The target is phosphoribosylglycinamide formyltransferase from Staphylococcus epidermidis.

Target sequence: MTNIAIFASGSGSNFENIVKHIQTGQLSGINVTALYTDNEGVPCIDRAKNLNIPIHINKPKDFSSKSLYEQHLLKLLSSEEVQWIVLAGYMRLVGQDLLQAYEGRILNIHPSLLPKFKGLDAIGQALESGDTVTGSTVHYVDSGMDTGEIIEQQQCDIKPDDTKEQLEDRVKHLEYELYPRVIAKIIK

Starting minibinder sequence: QEIPMYVKPKEEFDEFVEQFLKDVGIFLKSYKEAKEKGELGKKKTELENQIFMLEDQLEEIVKWIKAQ

Here is the predicted structure of the unmutated complex.
């Protein structure tokens, strides 16, 4: 049984999907100790409540530095014996305290075929690019923005009349297959 | 005692700054589009999260400059 923590800043749809894969037996050997979020009043909190997952809400602004914020997170992670951090829509740059403690054990999913469309609004970037395909990438986290070693990618079409919402939804549903598959492969 | 800080190599720092500048442009576009559509309330969490990422990126840039 491997303990993981899932970090999210907003919707929490990938967090919910991962937990449902675990609870239905589709993803075995994984325990989610808690949802870690940096925001109050966001949908991932409601999803965690509905799924009976413990919640840690910790806002970086309540700490005088990123180091103190991350030291607080590390205390919680240690107390729960968390072995892996799984980022799922986490909108904070991971700092040195987390990187050092969890080197090689932090995963992220980004809604593009990295290295294309790094950074903010990857769906919007893809729509405006003229490309006919996009996708999602699961990668290890390092000190850069979307620069860690790629583990697995999966593509989908960009259709001629796609709205941003339609493409976002198509990529999101692709991620629902991709992320649990990578977690099963990497986190045993 | 002063806590050691990781300082990016110059090449990685240049790339980090270029990505930050690109992300500022993306935020401005997101904000402008939401305002034009009357959707600032609907997009509040998304826009706030973009700002939070930009704040983190800027903090790293400041740390790098101070370490020189």
């Amino acid at each position: 049984m491997t303990n993981i923590a899932i970090f999210a800043s907003g919707s929490g749809s990938n967090f919910e999907n991962i937990v449902k894969h675990i609870q239905t037996g589709q993803l075995s050997g994984i325990n989610v100790t808690a949802l870690y979020t940096d925001n109050e009043g966001v949908p991932c909190i409601d999803r965690a409540k509905n799924l009976n997952i413990p919640i840690h809400i910790n806002k970086p602004k309540d700490f005088s530095s990123k180091s103190l914020y991350e030291q607080h997170l590390l205390k919680l992670l240690s107390s729960e014996e968390v072995q892996w951090i799984v980022l799922a829509g986490y909108m904070r740059l991971v700092g040195q305290d987390l990187l050092q403690a969890y080197e090689g054990r932090i995963l992220n999913i980004h809604p593009s075929l990295l290295p294309k469309f790094k950074g903010l609004d990857a769906i919007g970037q893809a729509l405006e690019s003229g490309d006919t395909v996009t996708g999602s990438t699961v990668h290890y986290v390092d000190s850069g923005m979307d620069t860690g070693e790629i583990i697995e990618q999966q593509q989908c079409d960009i259709k001629p009349d796609d709205t941003k919402e339609q493409l976002e939804d198509r990529v999101k549903h692709l991620e629902y297959e991709l992320y649990p598959r990578v977690i099963a492969k990497i986190i045993k | 005692q002063e806590i050691p800080m990781y300082v990016k190599p110059k090449e990685e720092f240049d790339e980090f700054v270029e990505q930050f500048l690109k992300d500022v442009g993306i935020f401005l576009k997101s904000y402008k589009e939401a305002k034009e559509k009357g959707e600032l309330g609907k997009k509040k969490t998304e826009l706030e999260n973009q700002i939070f990422m930009l704040e983190d990126q800027l903090e790293e840039i400041v740390k790098w400059i101070k370490a020189q």

All structures are computer models, and every effect on binding is predicted from them rather than measured.

Trial 1 introduces Y6N+Q19W+K22S+D23M, and the binder is predicted to bind about as readily as the starting design, which remains the baseline. Binder N6 gives up the packing on target Q96, and binder S22 the hydrogen bond to target Q125. Binder W19 only grazes the target, while binder M23 rests on target G119 and L120, and the hydrogen bonds from these positions to the backbone of target K118 and L120 disappear. The pose shifts, and new contacts may offset the losses.

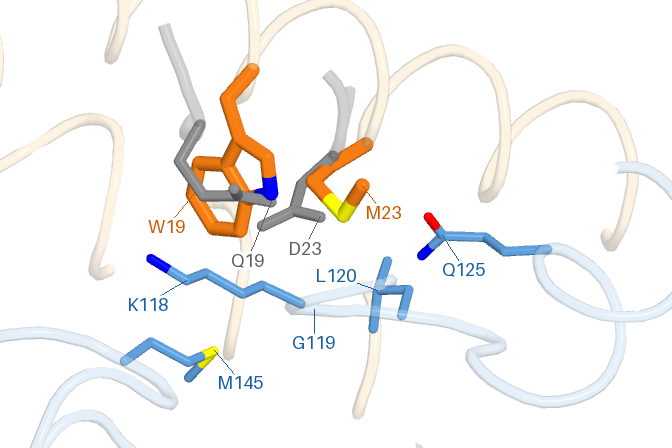
D23M and Q19W near target K118, L120 and M145, with old side chains in gray, new ones in orange and target residues in blue. Each close-up shows one of several predicted models, with close polar atoms joined by dashes; some don't hold up in repeat predictions, and the text doesn't count them.

If K22W+D23W+Q50W+F52E is made, as in trial 2, binding is likely to be far poorer. The original side chains hydrogen-bond to target Q125 and the target L120 backbone and lie against target L120 and R92. The variant cannot be placed reliably, so crowding by the tryptophans is only a possible cause.

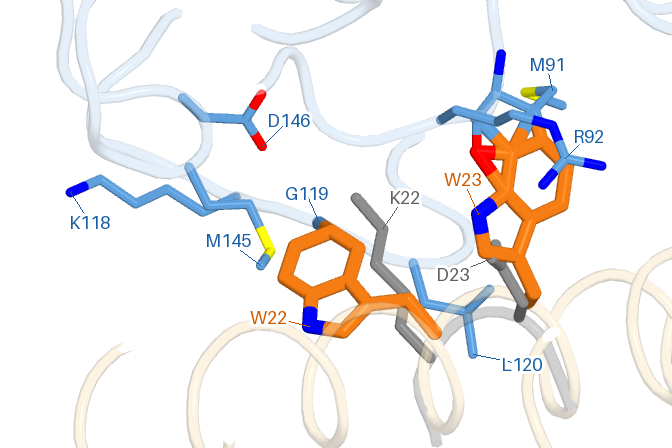
K22W and D23W, with the old binder laid onto the new pose, near target M91, K118, L120 and M145.

In trial 3, Q50M appears neutral for predicted binding and is not kept. Methionine on the binder's second helix lies against target L120 as glutamine does, suggesting that either flexible side chain can cover this leucine.

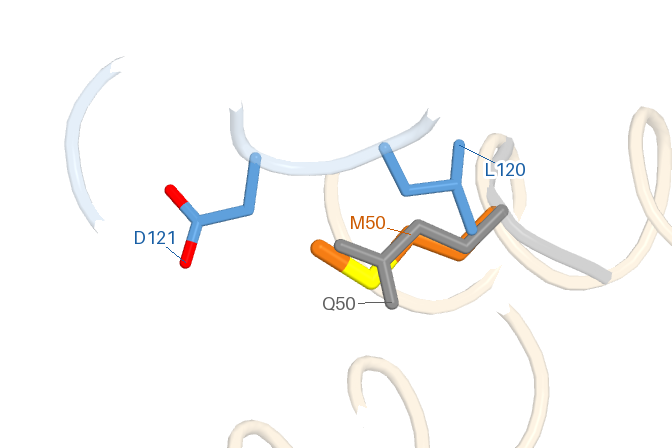
Q50M beside target L120 and D121.

Trial 4 modifies the same helix through M53H+Q57M, and predicted affinity holds steady. Binder H53 trades methionine's packing on target M91 and R92 for a hydrogen bond to the target M91 backbone, while touching target L93, L120 and M145. Binder M57 meets target M145 much as glutamine does. The baseline is unchanged.

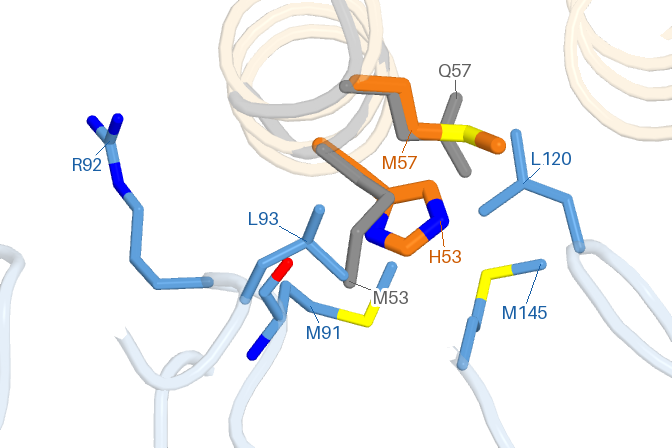
M53H and Q57M among target M91, R92, L93, L120 and M145.

Under Q19L, in trial 5, the interface is expected to become stronger, and this variant becomes the baseline. The residue, on the binder's first helix, loses its hydrogen bond to the target K118 backbone but still lies against target K118 and M145. Leucine plausibly suits the methionine and the hydrocarbon stretch of the lysine. The benefit may not be wholly local, since binder E2 gains contacts with target D142 and S143, while binder D56 loses its salt bridge to target R92.

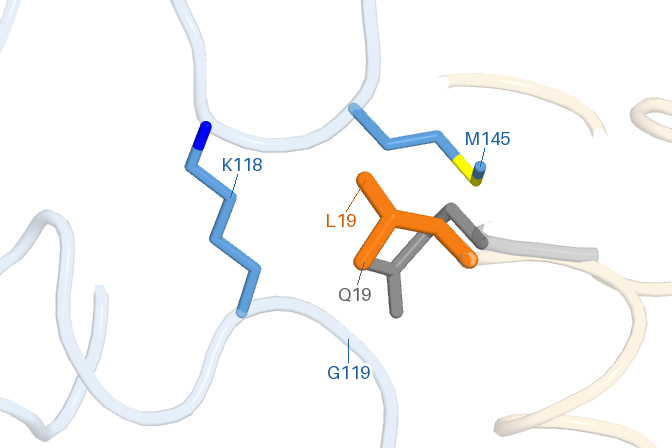
Q19L beside target K118, G119 and M145.

When E2N+M53H is modeled in trial 6, the complex is destabilized. In the binder's N-terminal loop, N2 removes a negative charge close to target D142 but also loses the hydrogen bonding to target S143. Binder H53 again exchanges packing on target M91 and R92 for a backbone hydrogen bond. Either trade could account for the decline.

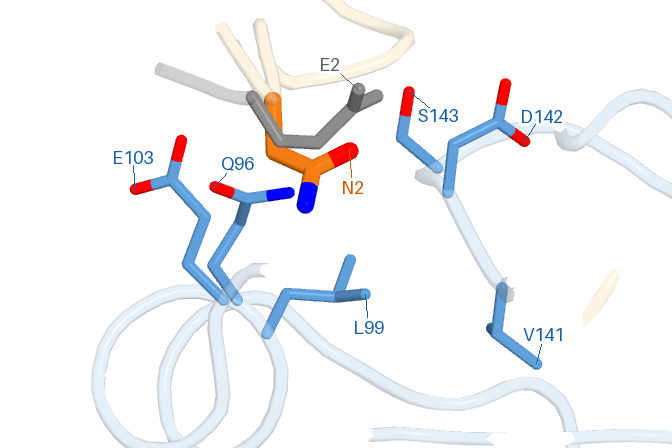
E2N near target L99, E103, D142 and S143.

Trial 7 applies M53H alone, and the binder is predicted to bind less readily. Histidine makes the same exchange at target M91 and R92, but the pose shifts and binder E2 loses contacts with target D142 and S143. In this background, a rigid polar ring may fit the largely nonpolar patch less easily than flexible methionine.

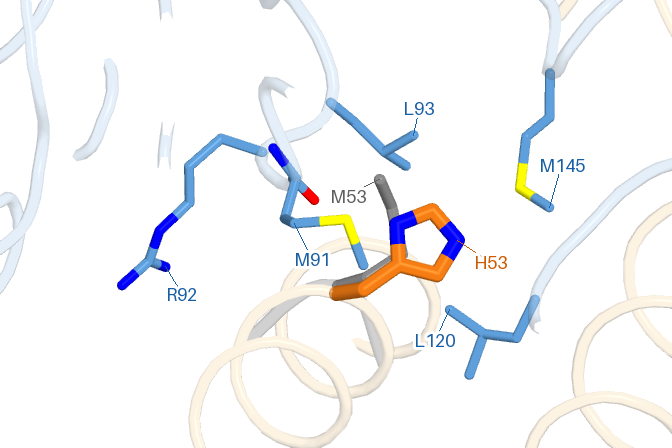
M53H among target M91, R92, L93, L120 and M145.

If D23Y is made, as in trial 8, binding is likely to be much poorer. Binder D23, on the first helix, sits against target G119 and L120 and hydrogen-bonds to the latter's backbone. No dependable pose emerges with tyrosine. A large aromatic ring probably cannot fit so close to the target's main chain, a reading consistent with the tryptophan in trial 2 and the tolerated, more pliable methionine in trial 1.

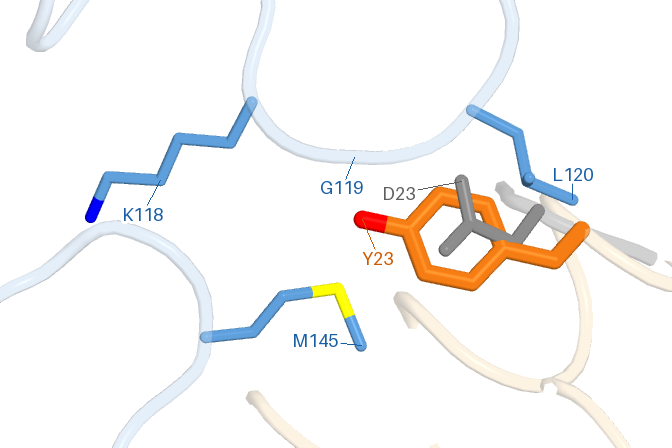
D23Y near target K118, G119, L120 and M145.

In trial 9, E2R+T45N appears to compromise predicted binding. Binder R2 leaves target D142 and S143 for a salt bridge with target D97 and hydrogen bonds to target S67 and Q100. On the second helix, binder N45 settles against target V42, which threonine only brushes. The relocated N-terminal loop may not repay the contacts it abandons, although the mutations are not tested separately.

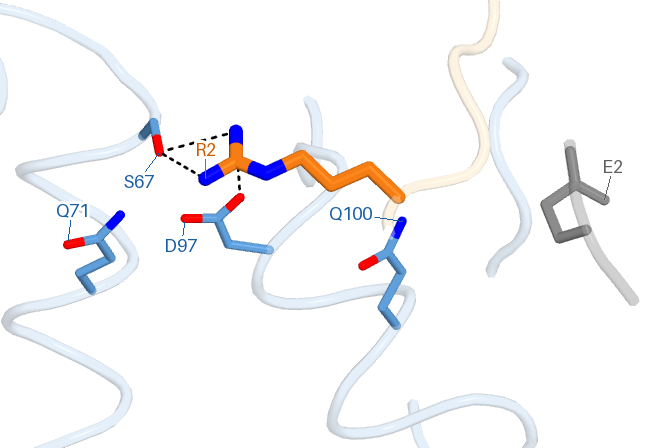
E2R, with the old binder laid onto the new pose, near target S67, Q71, D97 and Q100.

Trial 10 alters the binder through T45I, and computed affinity stays about level, so the baseline stands. Isoleucine turns a glancing contact with target V42 into nonpolar packing. Meanwhile, the binder's N-terminal loop gains contacts with target Q96 and Q100 and loses others through binder E2, which could mask a local benefit.

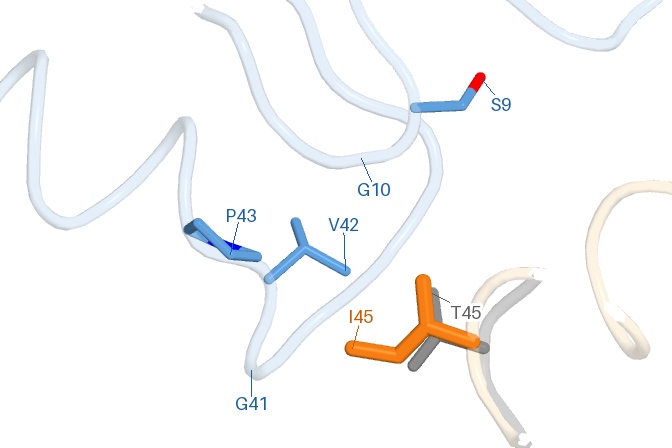
T45I near target S9, G10 and V42.

Under E2Y, in trial 11, the interface is expected to weaken. Tyrosine finds no stable partner, whereas glutamate hydrogen-bonds to target S143 despite the like charge of target D142. Binder I3 and P4 also lose their hold on target S143 and Q96, respectively, suggesting that the loop as a whole loosens.

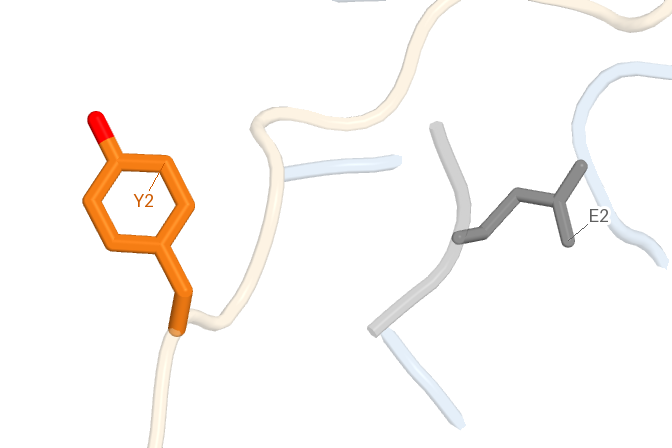
E2Y, with the old binder laid onto the new pose and no target residue close enough to be drawn.

When L19T+K22D+I26R+Q57Y is modeled in trial 12, the complex is strongly destabilized. Binder D22 loses the hydrogen bonds that lysine makes to target Q125 and the target K118 backbone. The other positions keep their packing partners, with binder R26 adding a hydrogen bond to target Q125 and binder Y57 reaching target L93. The pose also shifts. Losing the lysine may contribute, but its removal is tolerated in trial 1, so the contacts do not single out a cause.

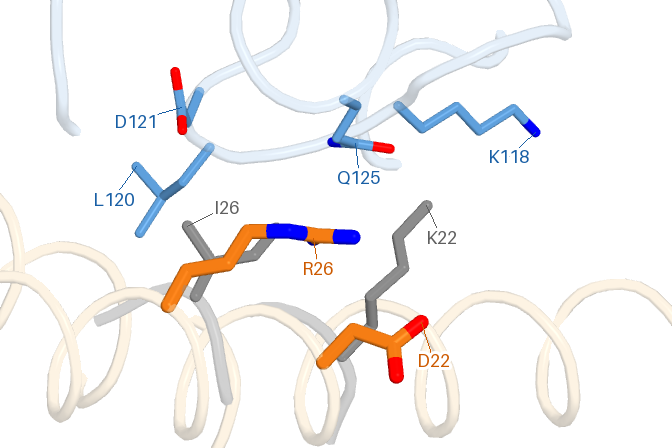
I26R and K22D near target K118, L120, D121 and Q125.

Trial 13 introduces E2N+T45I+F52G+M53H, and the binder is predicted to bind more readily, so all four mutations enter the baseline. Binder N2 has no persistent contact, I45 lies against target V42, and binder H53 hydrogen-bonds to the target M91 backbone. Binder G52 gives up nearly all of phenylalanine's contact with target R92, which regains its salt bridge to binder D56.

On the same baseline, E2N+M53H is unfavorable and T45I is neutral, so removing the phenyl ring may help the neighboring histidine settle. F52G is not tested alone, however, and the gain belongs to the combination. The salt bridge is not a sufficient explanation, because it also returns in trial 6.

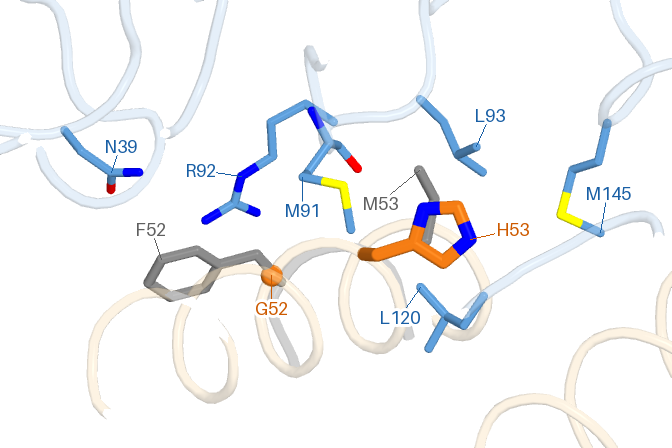
M53H and F52G near target M91, R92, L93 and L120.

If L19Q+Q50M is made, as in trial 14, binding is likely to be slightly better, and both mutations are carried forward. Binder Q19 recovers its hydrogen bond to the target K118 backbone, while binder K22 loses its own. Binder M50 retains the contact with target L120 and makes it less polar. Since leucine is preferred at binder position 19 in trial 5 and Q50M is neutral in trial 3, this small gain seems to depend on the surrounding sequence.

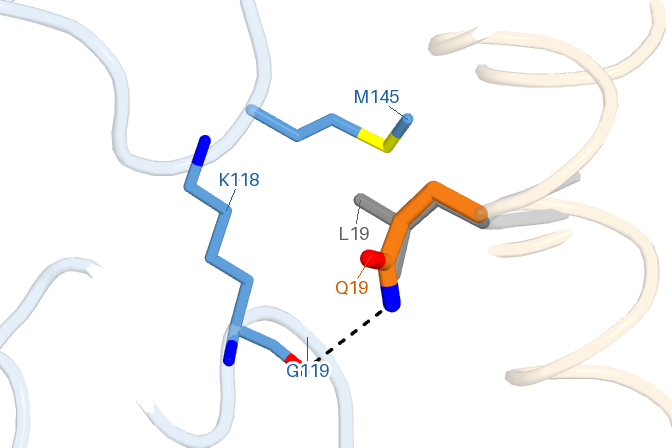
L19Q beside target K118, G119 and M145.

In trial 15, N2R+K22H+H53L+D56F appears to compromise predicted binding severely. Binder F56 spreads over target P60, K66, Y69, R92 and L93, but forfeits aspartate's salt bridges to target K66 and R92 and its hydrogen bond to the target L93 backbone. Binder L53 and H22 likewise replace hydrogen bonds with packing, at target M91 and Q125 respectively. Binder R2 pairs with target E103, whereas the baseline's asparagine touches target L99. Added nonpolar contact apparently cannot replace the lost polar interactions, though no single mutation can be blamed.

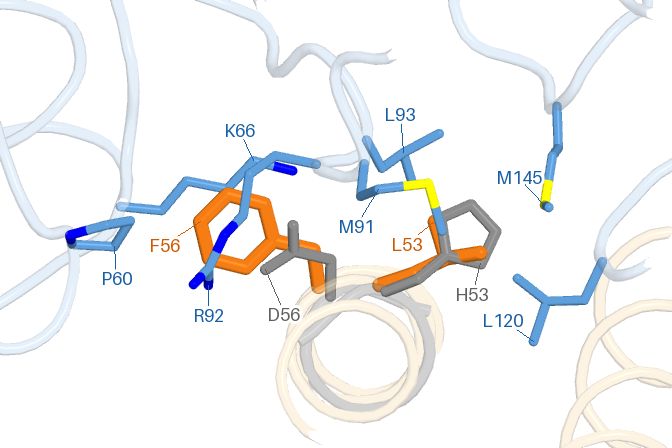
D56F and H53L near target K66, M91, R92, L93 and L120.

Trial 16 changes the binder through Q1M+N2E+M5L+D23N, and predicted affinity falls. Binder M1, E2 and L5 make no lasting contact, so the packing on target L99 and light touches on target E103, S143 and G144 are lost. Binder N23 preserves aspartate's packing and backbone hydrogen bond at target L120. The rearranged loop, where binder I3 and K8 lose hydrogen bonds to target S143, may be responsible, but an effect of the missing charge at binder position 23 cannot be excluded.

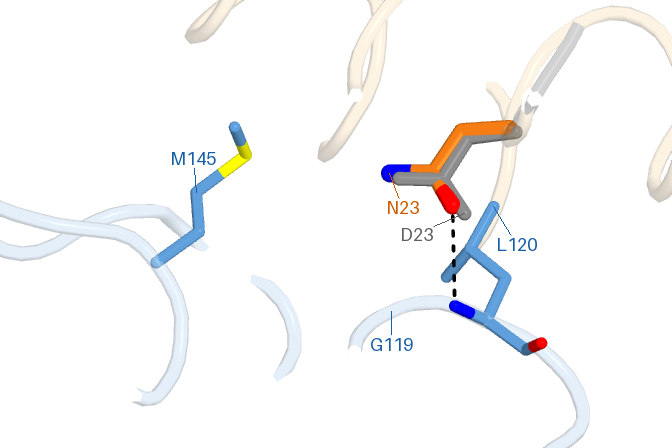
D23N beside target G119, L120 and M145.

The highest-ranked variant is that of trial 14, which differs from the start by E2N+T45I+Q50M+F52G+M53H. It is predicted to bind far better than the starting design, and its interface is modeled with confidence.

Final sequence: QNIPMYVKPKEEFDEFVEQFLKDVGIFLKSYKEAKEKGELGKKKIELENMIGHLEDQLEEIVKWIKAQ

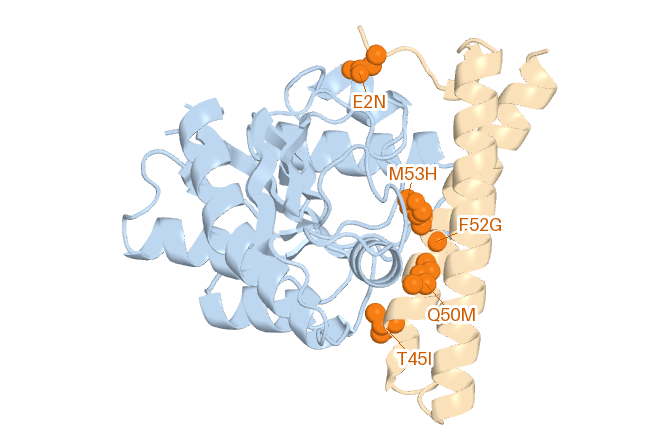
The whole final complex, with the target in pale blue, the binder in pale orange and side chains that differ from the start as orange spheres.

The predictions favor a binder that covers target M91, L93, L120 and M145 while hydrogen-bonding to the backbone of the target's loops. On the first helix, binder position 23 suits a compact acceptor such as aspartate, facing the target L120 backbone. Binder position 19 takes glutamine or leucine against target K118 and M145, depending on context. Binder F16 and I26 supply nonpolar packing, and binder K22 and K29 reach target Q125 and E128, although none of these is varied alone.

On the second helix, the favored design keeps an acidic binder D56 by target K66 and R92 and a polar binder N49 by target S9 and N39. It places nonpolar I45 and M50 against target V42 and L120. Histidine at binder position 53 is favored only in the combination that includes glycine at 52; otherwise methionine does as well or better.

The predictions argue against a bulky aromatic at binder position 23, tyrosine at binder position 2, and combinations that trade the polar contacts of binder K22, H53 and D56 for packing alone. New contacts from the binder's N-terminal loop are a poor guide, because that loop changes partners in favorable and unfavorable variants alike.